A nanobody against a DUF3764 domain-containing protein from Synechococcales

Target sequence: MVILSGRPFPRLLVETHVLTFRITTPFDEWAKTYDGSTDLQKAAGITSLYRGVSKDDPSRCCAVMQAEAGVMERFIADNAELIASSGHVLESTTAQVFLDHA

Starting nanobody (VHH) sequence: DVQLVESGGGLVQPGGSLRLSCAASGFTSSLFAMGWFRQAPGKEREFIGAIIVKIGMTYYAVSEKGRFTISRDNSKNTLYLQMNSLRPEDTAVYYCAAALGPGGPYNPENYDYWGQGTLVTVSS

Co-folded model of the target and the binder:
Amino acid sequence: MVILSGRPFPRLLVETHVLTFRITTPFDEWAKTYDGSTDLQKAAGITSLYRGVSKDDPSRCCAVMQAEAGVMERFIADNAELIASSGHVLESTTAQVFLDHA
Amino acid sequence: DVQLVESGGGLVQPGGSLRLSCAASGFTSSLFAMGWFRQAPGKEREFIGAIIVKIGMTYYAVSEKGRFTISRDNSKNTLYLQMNSLRPEDTAVYYCAAALGPGGPYNPENYDYWGQGTLVTVSS
């Protein structure tokens, strides 16, 4: 449950994950696969906000996603082979987590 | 039983570097994540970063601003924290932790095993 009347409910707080990673496929190819997985992401409780490629390095990408705590980590672990098949280099992935409320 | 033992702490001057190690023993193939936390006197335990063991994906607290790197040596079951450009505010006891399940790496309540800590003091 999201904040109602200004009183936070921490067990239901949505987290925003900013991910950076490398890809081994051209960005347009990777992005087509990523965009095609949106229904799977949504079924897992993940909202995709952004995906893009580095201006400086065409093999580096950024994705921004929202989910409840633990959901992103489970999704990536459960779907690791599918994600890697897109060219996403799993071990290159770093994440920082943000909240959109206090 | 899983046992985590941190080492590599000590006294270092501002701007210096340290590499902390966390030796893990007694665990089976069910380990999900390992992480680093720190606690300065009078403050709450603070998340530094974590690695998802199976896939090598890492998480970092925004506050470290790229000064810290987490890595893991699977052959030695050892987690590392490389700390560069150390500042006096990095002075704390540094803890290694391990999680069996995928509960989100920022929350210390999701970690099932904790080391005893290693003291890092940054002072001139």

The site on this DUF3764 protein combines a helical surface, including Glu73, Arg74, Ile76, Ala77, Leu90 and Glu91, with a strand running from Thr94 to Phe98 and nearby His17. In the starting binder, Thr58 and Tyr60 form backbone hydrogen bonds along target Thr93 to Ala95, while side chains from all three CDR loops meet the helical surface. Numbering is sequential along each chain and follows no antibody scheme.

All structures and binding effects described here are computed predictions, not measurements. Each candidate is built on, and compared with, the best design so far, called the reference.

1. G101K is predicted to bind better. This CDR3 position has no steady target contact as either glycine or lysine, and binder Phe32 loses its packing against target Ala77, so the contacts do not explain the gain. G101K is carried forward.

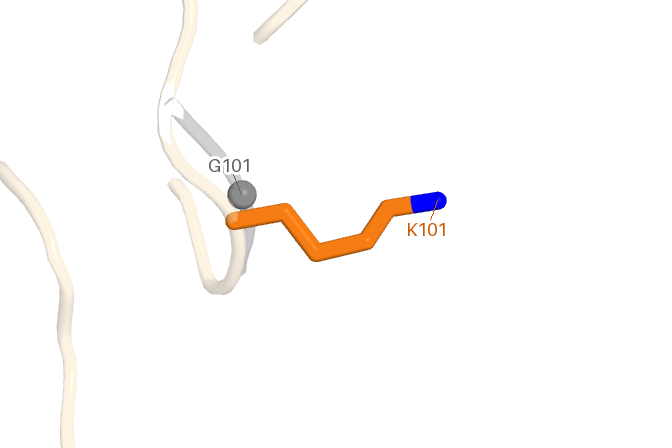
G101K, with the old residue in gray and the new in orange; target residues, blue in close-ups, are too distant to appear here. Only one of the repeated predictions is pictured each time, with dashes for its possible hydrogen bonds; the description keeps to bonds found in a majority of the models.

2. With G103N+P105R, predicted binding worsens. In CDR3, Asn103 only grazes target Gly70 and Glu73, as glycine does, and Arg105 takes over proline's contact with Glu73 without forming a salt bridge. Binder Phe32, Ile52 and Ile55 gain packing, but binder Tyr59 loses its hydrogen bond to Glu73. Giving up proline's rigidity may contribute, though the two substitutions cannot be separated. The reference stays.

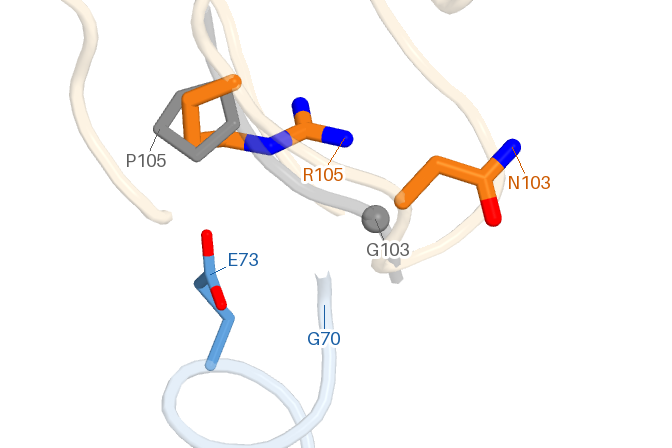
G103N+P105R beside target Gly70 and Glu73.

3. Predicted affinity following M57L+Y59G decreases sharply. In the reference CDR2, Met57 lies against target Ile76 and Thr93, while Tyr59 touches target His17, Glu73, Ala95 and Val97 and hydrogen-bonds to Glu73. The candidate cannot be placed reliably on the target, so its contacts are unknown. Removing a ring that spans helix and strand is a plausible cause, but M57L may share the blame. Neither is kept.

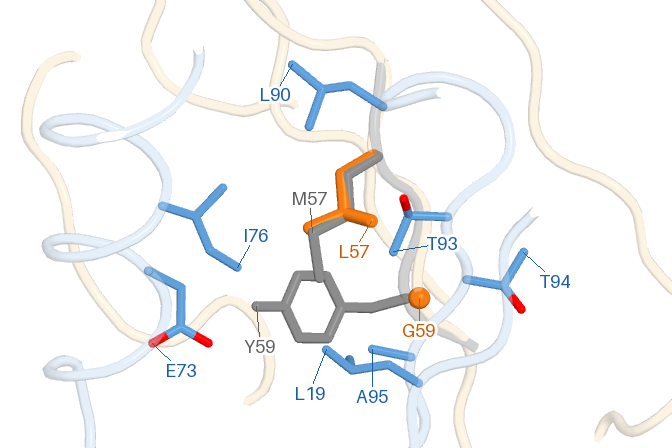
M57L+Y59G laid onto the reference pose, among target residues including Glu73, Ile76, Thr93 and Ala95.

4. The P102R substitution greatly reduces modelled affinity. Arginine keeps this CDR3 position's contact with target Arg74 and adds a salt bridge to target Asp78, and binder Ile55 gains contact with target Ile76. These gains do not account for the result. One possibility is that a flexible, positive side chain next to Arg74 costs more than an exposed salt bridge repays. Pro102 stays.

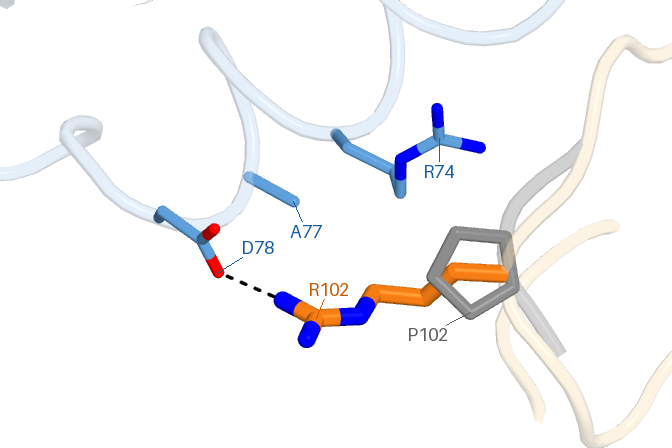
P102R with target Arg74, Ala77 and Asp78.

5. For the I55W+G103R candidate, the expected strength of binding shrinks. In CDR2, Trp55 retains isoleucine's packing on target Leu90 and its backbone hydrogen bond with Glu91, and also reaches Ile76, Ala77 and Ala80. Binder Met57 gains contact with Leu90, while Arg103 merely brushes target Gly70 and Glu73. The added packing leaves the loss unexplained, and either substitution could be responsible. Both are dropped.

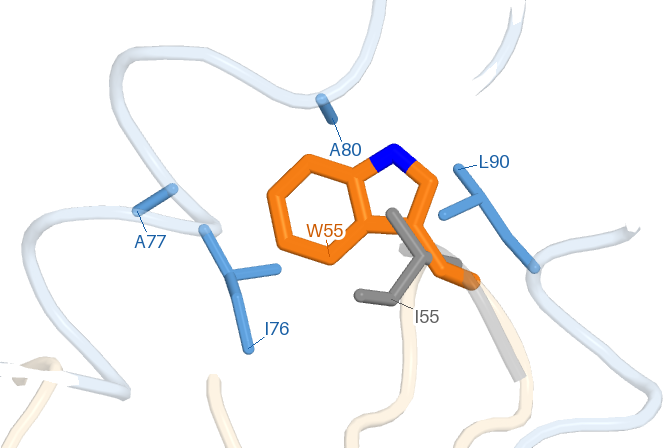
I55W with target Ile76, Ala77, Ala80 and Leu90.

6. For A33S+N107D, the prediction is better binding. Neither position 33 in CDR1 nor 107 in CDR3 touches the target steadily, before or after. An indirect effect on loop shape or charge is possible, but the contacts offer no explanation. Both substitutions join G101K in the reference.

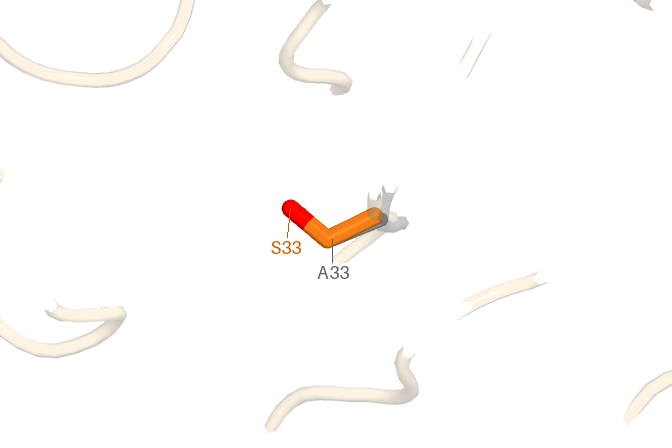
A33S, with no target residue near enough to be drawn.

7. With Y59M+P105K, computed binding worsens greatly. Binder Met59 still meets target Glu73 and Ala95, but lacks tyrosine's contacts with His17 and Val97 and its hydrogen bond to Glu73. Binder Lys105 rests against Glu73, which proline only skims in this reference. A flexible chain probably replaces the broad ring poorly, although its effect is not isolated. The reference is unchanged.

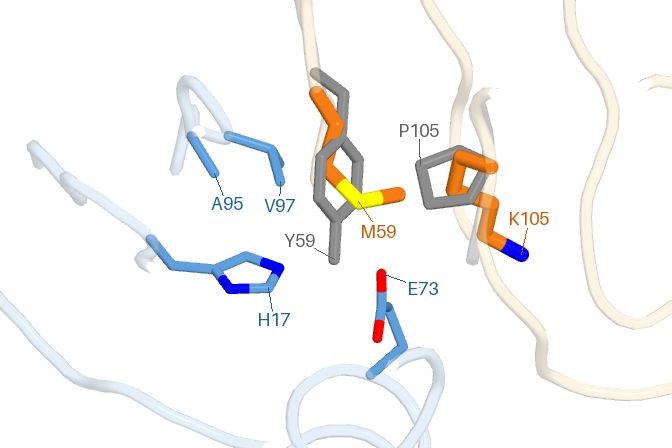
Y59M+P105K with target His17, Glu73, Ala95 and Val97.

8. Modelled affinity following I55Y increases. Binder Tyr55 keeps the contact with target Leu90 and the backbone bond with Glu91, and extends to Ile76 and Ala80. Binder Ile52, Met57 and Pro102 gain contacts with target Ile76, Leu90 and Ala77, respectively, while binder Tyr59 loses target His17. The ring seems to cover this nonpolar patch more fully than isoleucine. Tryptophan reaches the patch too in candidate 5, where its greater bulk or the accompanying G103R may cancel the benefit. I55Y is carried forward.

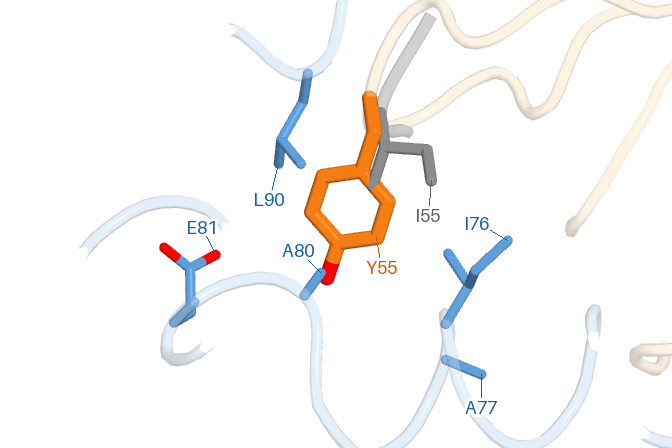
I55Y with target Ile76, Ala77, Ala80, Glu81 and Leu90.

9. The G56V substitution strongly reduces predicted affinity. Gly56 in CDR2 lies lightly against target Leu90, Glu91 and Thr93. Valine presses on Glu91, and binder Pro102 loses contact with target Glu73. Glycine fits tight spaces and allows backbone angles that a branched residue resists, and either property may matter here. Gly56 stays.

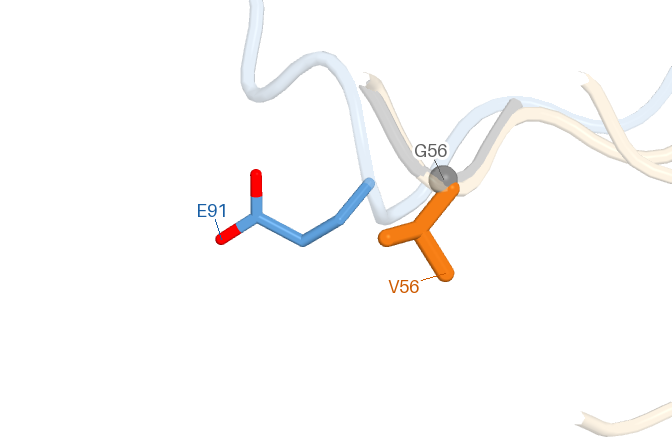
G56V beside target Glu91.

10. For the Y59H candidate, the computed strength of binding shrinks markedly. Histidine preserves the hydrogen bond to target Glu73 and the contact with Ala95, but no longer packs against Glu73 or Val97. Binder Tyr106 also loses its hydrogen bond to the Val97 backbone. The bond to Glu73 thus appears insufficient when the ring is smaller and more polar. Tyr59 stays.

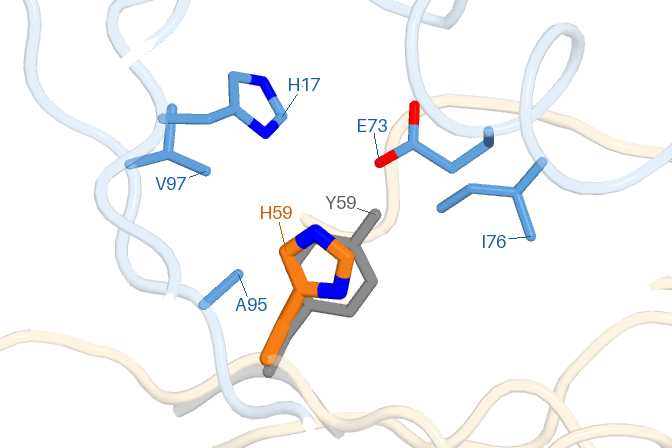
Y59H with target His17, Glu73, Ile76, Ala95 and Val97.

11. With I52W+G56R, predicted binding worsens severely. In CDR2, Trp52 adds target Glu73 and Ala77 to isoleucine's contact with Ile76, and Arg56 forms a salt bridge with target Glu91. However, binder Phe32 and Tyr59 both lose their hold on Glu73. Tryptophan may crowd these neighbours, and replacing Gly56 may be costly in itself, as candidate 9 suggests. Neither is kept.

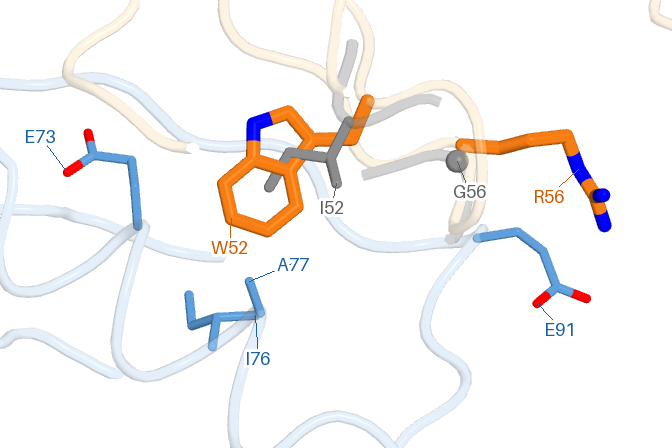
I52W+G56R with target Glu73, Ile76, Ala77 and Glu91.

12. Expected affinity following F32I decreases steeply. Phe32 in CDR1 lies on target Glu73 and Ala77, whereas isoleucine makes no lasting contact. Binder Ile52, Met57 and Pro102 lose packing too, suggesting that the ring both reaches the helix and supports the surrounding interface. Phe32 stays.

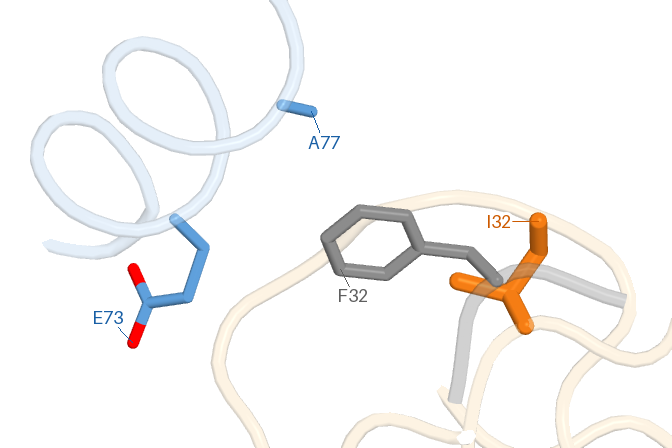
F32I with target Glu73 and Ala77.

13. Predicted affinity following G103A is roughly maintained. Alanine, like glycine, scarcely touches target Gly70 and Glu73, and binder Pro105 loses its packing on Glu73 at no evident cost. This edge of the interface seems to have room for a methyl group but little use for it. The reference stands.

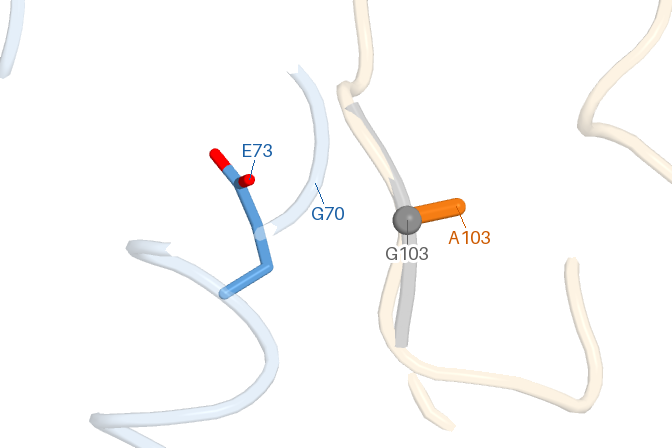
G103A beside target Gly70 and Glu73.

14. The P102L+G104R pair is about neutral for modelled affinity. Leu102 keeps proline's contacts with target Glu73 and Arg74 but not Ala77, and Arg104 settles against target Ala69 and Gly70, where glycine makes little contact. Binder Tyr106 gains packing and a hydrogen bond with target Glu15, while binder Phe32, Ile52 and Met57 lose contacts. Gains and losses may cancel, and the pair is not kept.

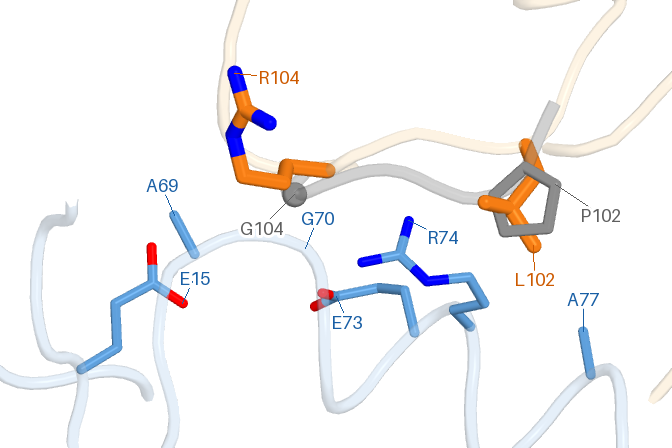
P102L+G104R with target Glu15, Ala69, Gly70, Glu73, Arg74 and Ala77.

15. For the Y59W candidate, the predicted strength of binding persists at about the same level. Tryptophan keeps target Ala95, trades Glu73 and Val97 for His17 and Ile76, and hydrogen-bonds to His17. Binder Tyr106 loses its bond to the Val97 backbone, so that loss alone is unlikely to explain candidate 10. A large aromatic ring at position 59 seems to matter more than a particular hydrogen bond. The reference keeps tyrosine.

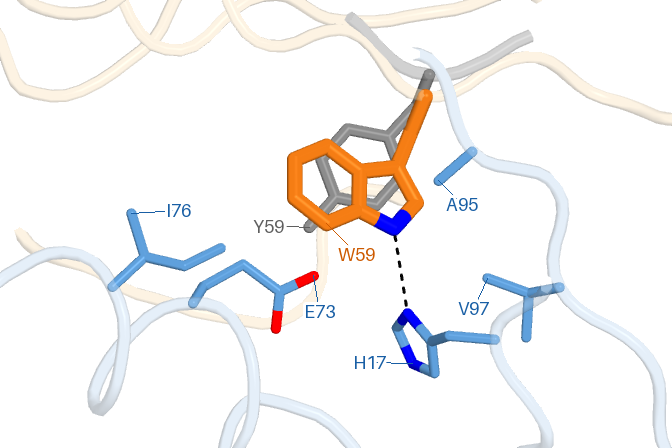
Y59W with target His17, Glu73, Ile76, Ala95 and Val97.

16. For G56M+P105E, the prediction is worse binding. Met56 leans on target Glu91, and binder Tyr55 loses its backbone bond to that residue. Glu105 keeps proline's contact with target Glu73 but brings like charges together. Binder Tyr59 shifts its hydrogen bond from Glu73 to target His17, and binder Ile52 leaves target Ile76. A disturbed CDR2, charge repulsion or both could be responsible. Both substitutions are dropped.

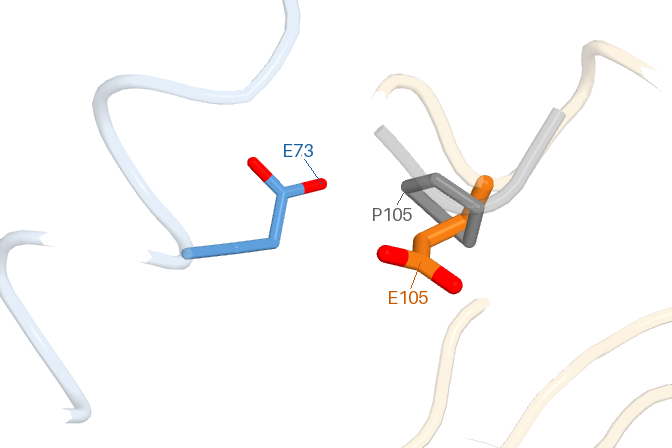
P105E beside target Glu73.

17. With G56F+Y59N, modelled binding worsens greatly. Phe56 rests on target Glu91, as the other replacements for glycine do. Asn59 retains only target Ala95, giving up Glu73 and Val97, and binder Tyr106 loses its bond to the Val97 backbone. Both positions are sensitive when changed alone, so both may contribute. Neither substitution is kept.

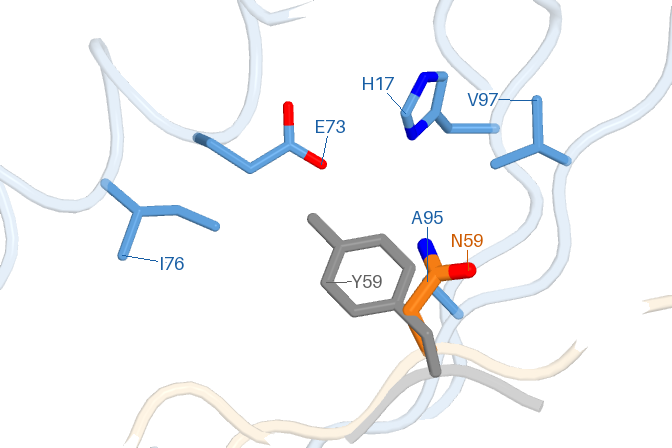
Y59N with target His17, Glu73, Ile76, Ala95 and Val97.

The best design overall is candidate 8, which carries A33S+I55Y+G101K+N107D. It is predicted to bind far better than the start, and its interface is modelled with confidence.

Final sequence: DVQLVESGGGLVQPGGSLRLSCAASGFTSSLFSMGWFRQAPGKEREFIGAIIVKYGMTYYAVSEKGRFTISRDNSKNTLYLQMNSLRPEDTAVYYCAAALKPGGPYDPENYDYWGQGTLVTVSS

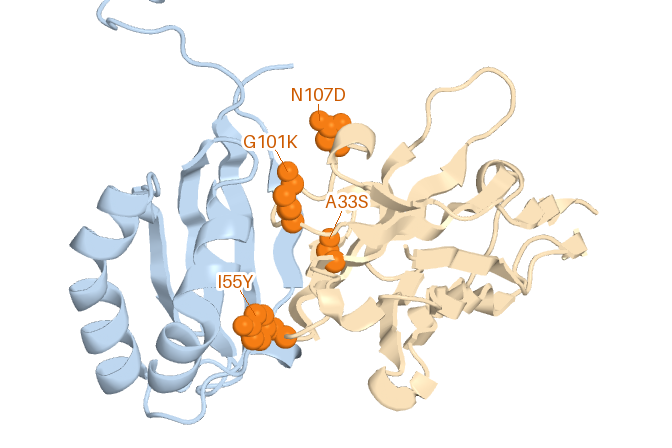
The final complex, with the target in pale blue, the binder in pale orange and the side chains that differ from the start as orange spheres.

The predictions favor a binder that pairs its backbone with the target strand through Thr58 and Tyr60, flanked by Val62 on target Gln96 and Phe98 and by Tyr106 on target Val97. They favor aromatic side chains at three binder positions: tyrosine or tryptophan at 59 between helix and strand, phenylalanine at 32 against target Glu73 and Ala77, and tyrosine at 55 over target Ile76, Ala80 and Leu90. Binder Ile52 and Met57 complete the nonpolar packing. Lys101 and the Ser33 and Asp107 pair are also favored in the binder, for reasons the contacts do not reveal.

The predictions argue against replacing binder Gly56, shrinking or removing the ring at 59, or putting arginine at 102, where proline or perhaps leucine serves. Tryptophan at 52 and charged residues at 105 deserve caution, although they appear only in paired substitutions. Added contacts, even salt bridges, do not by themselves signal better predicted binding to this target.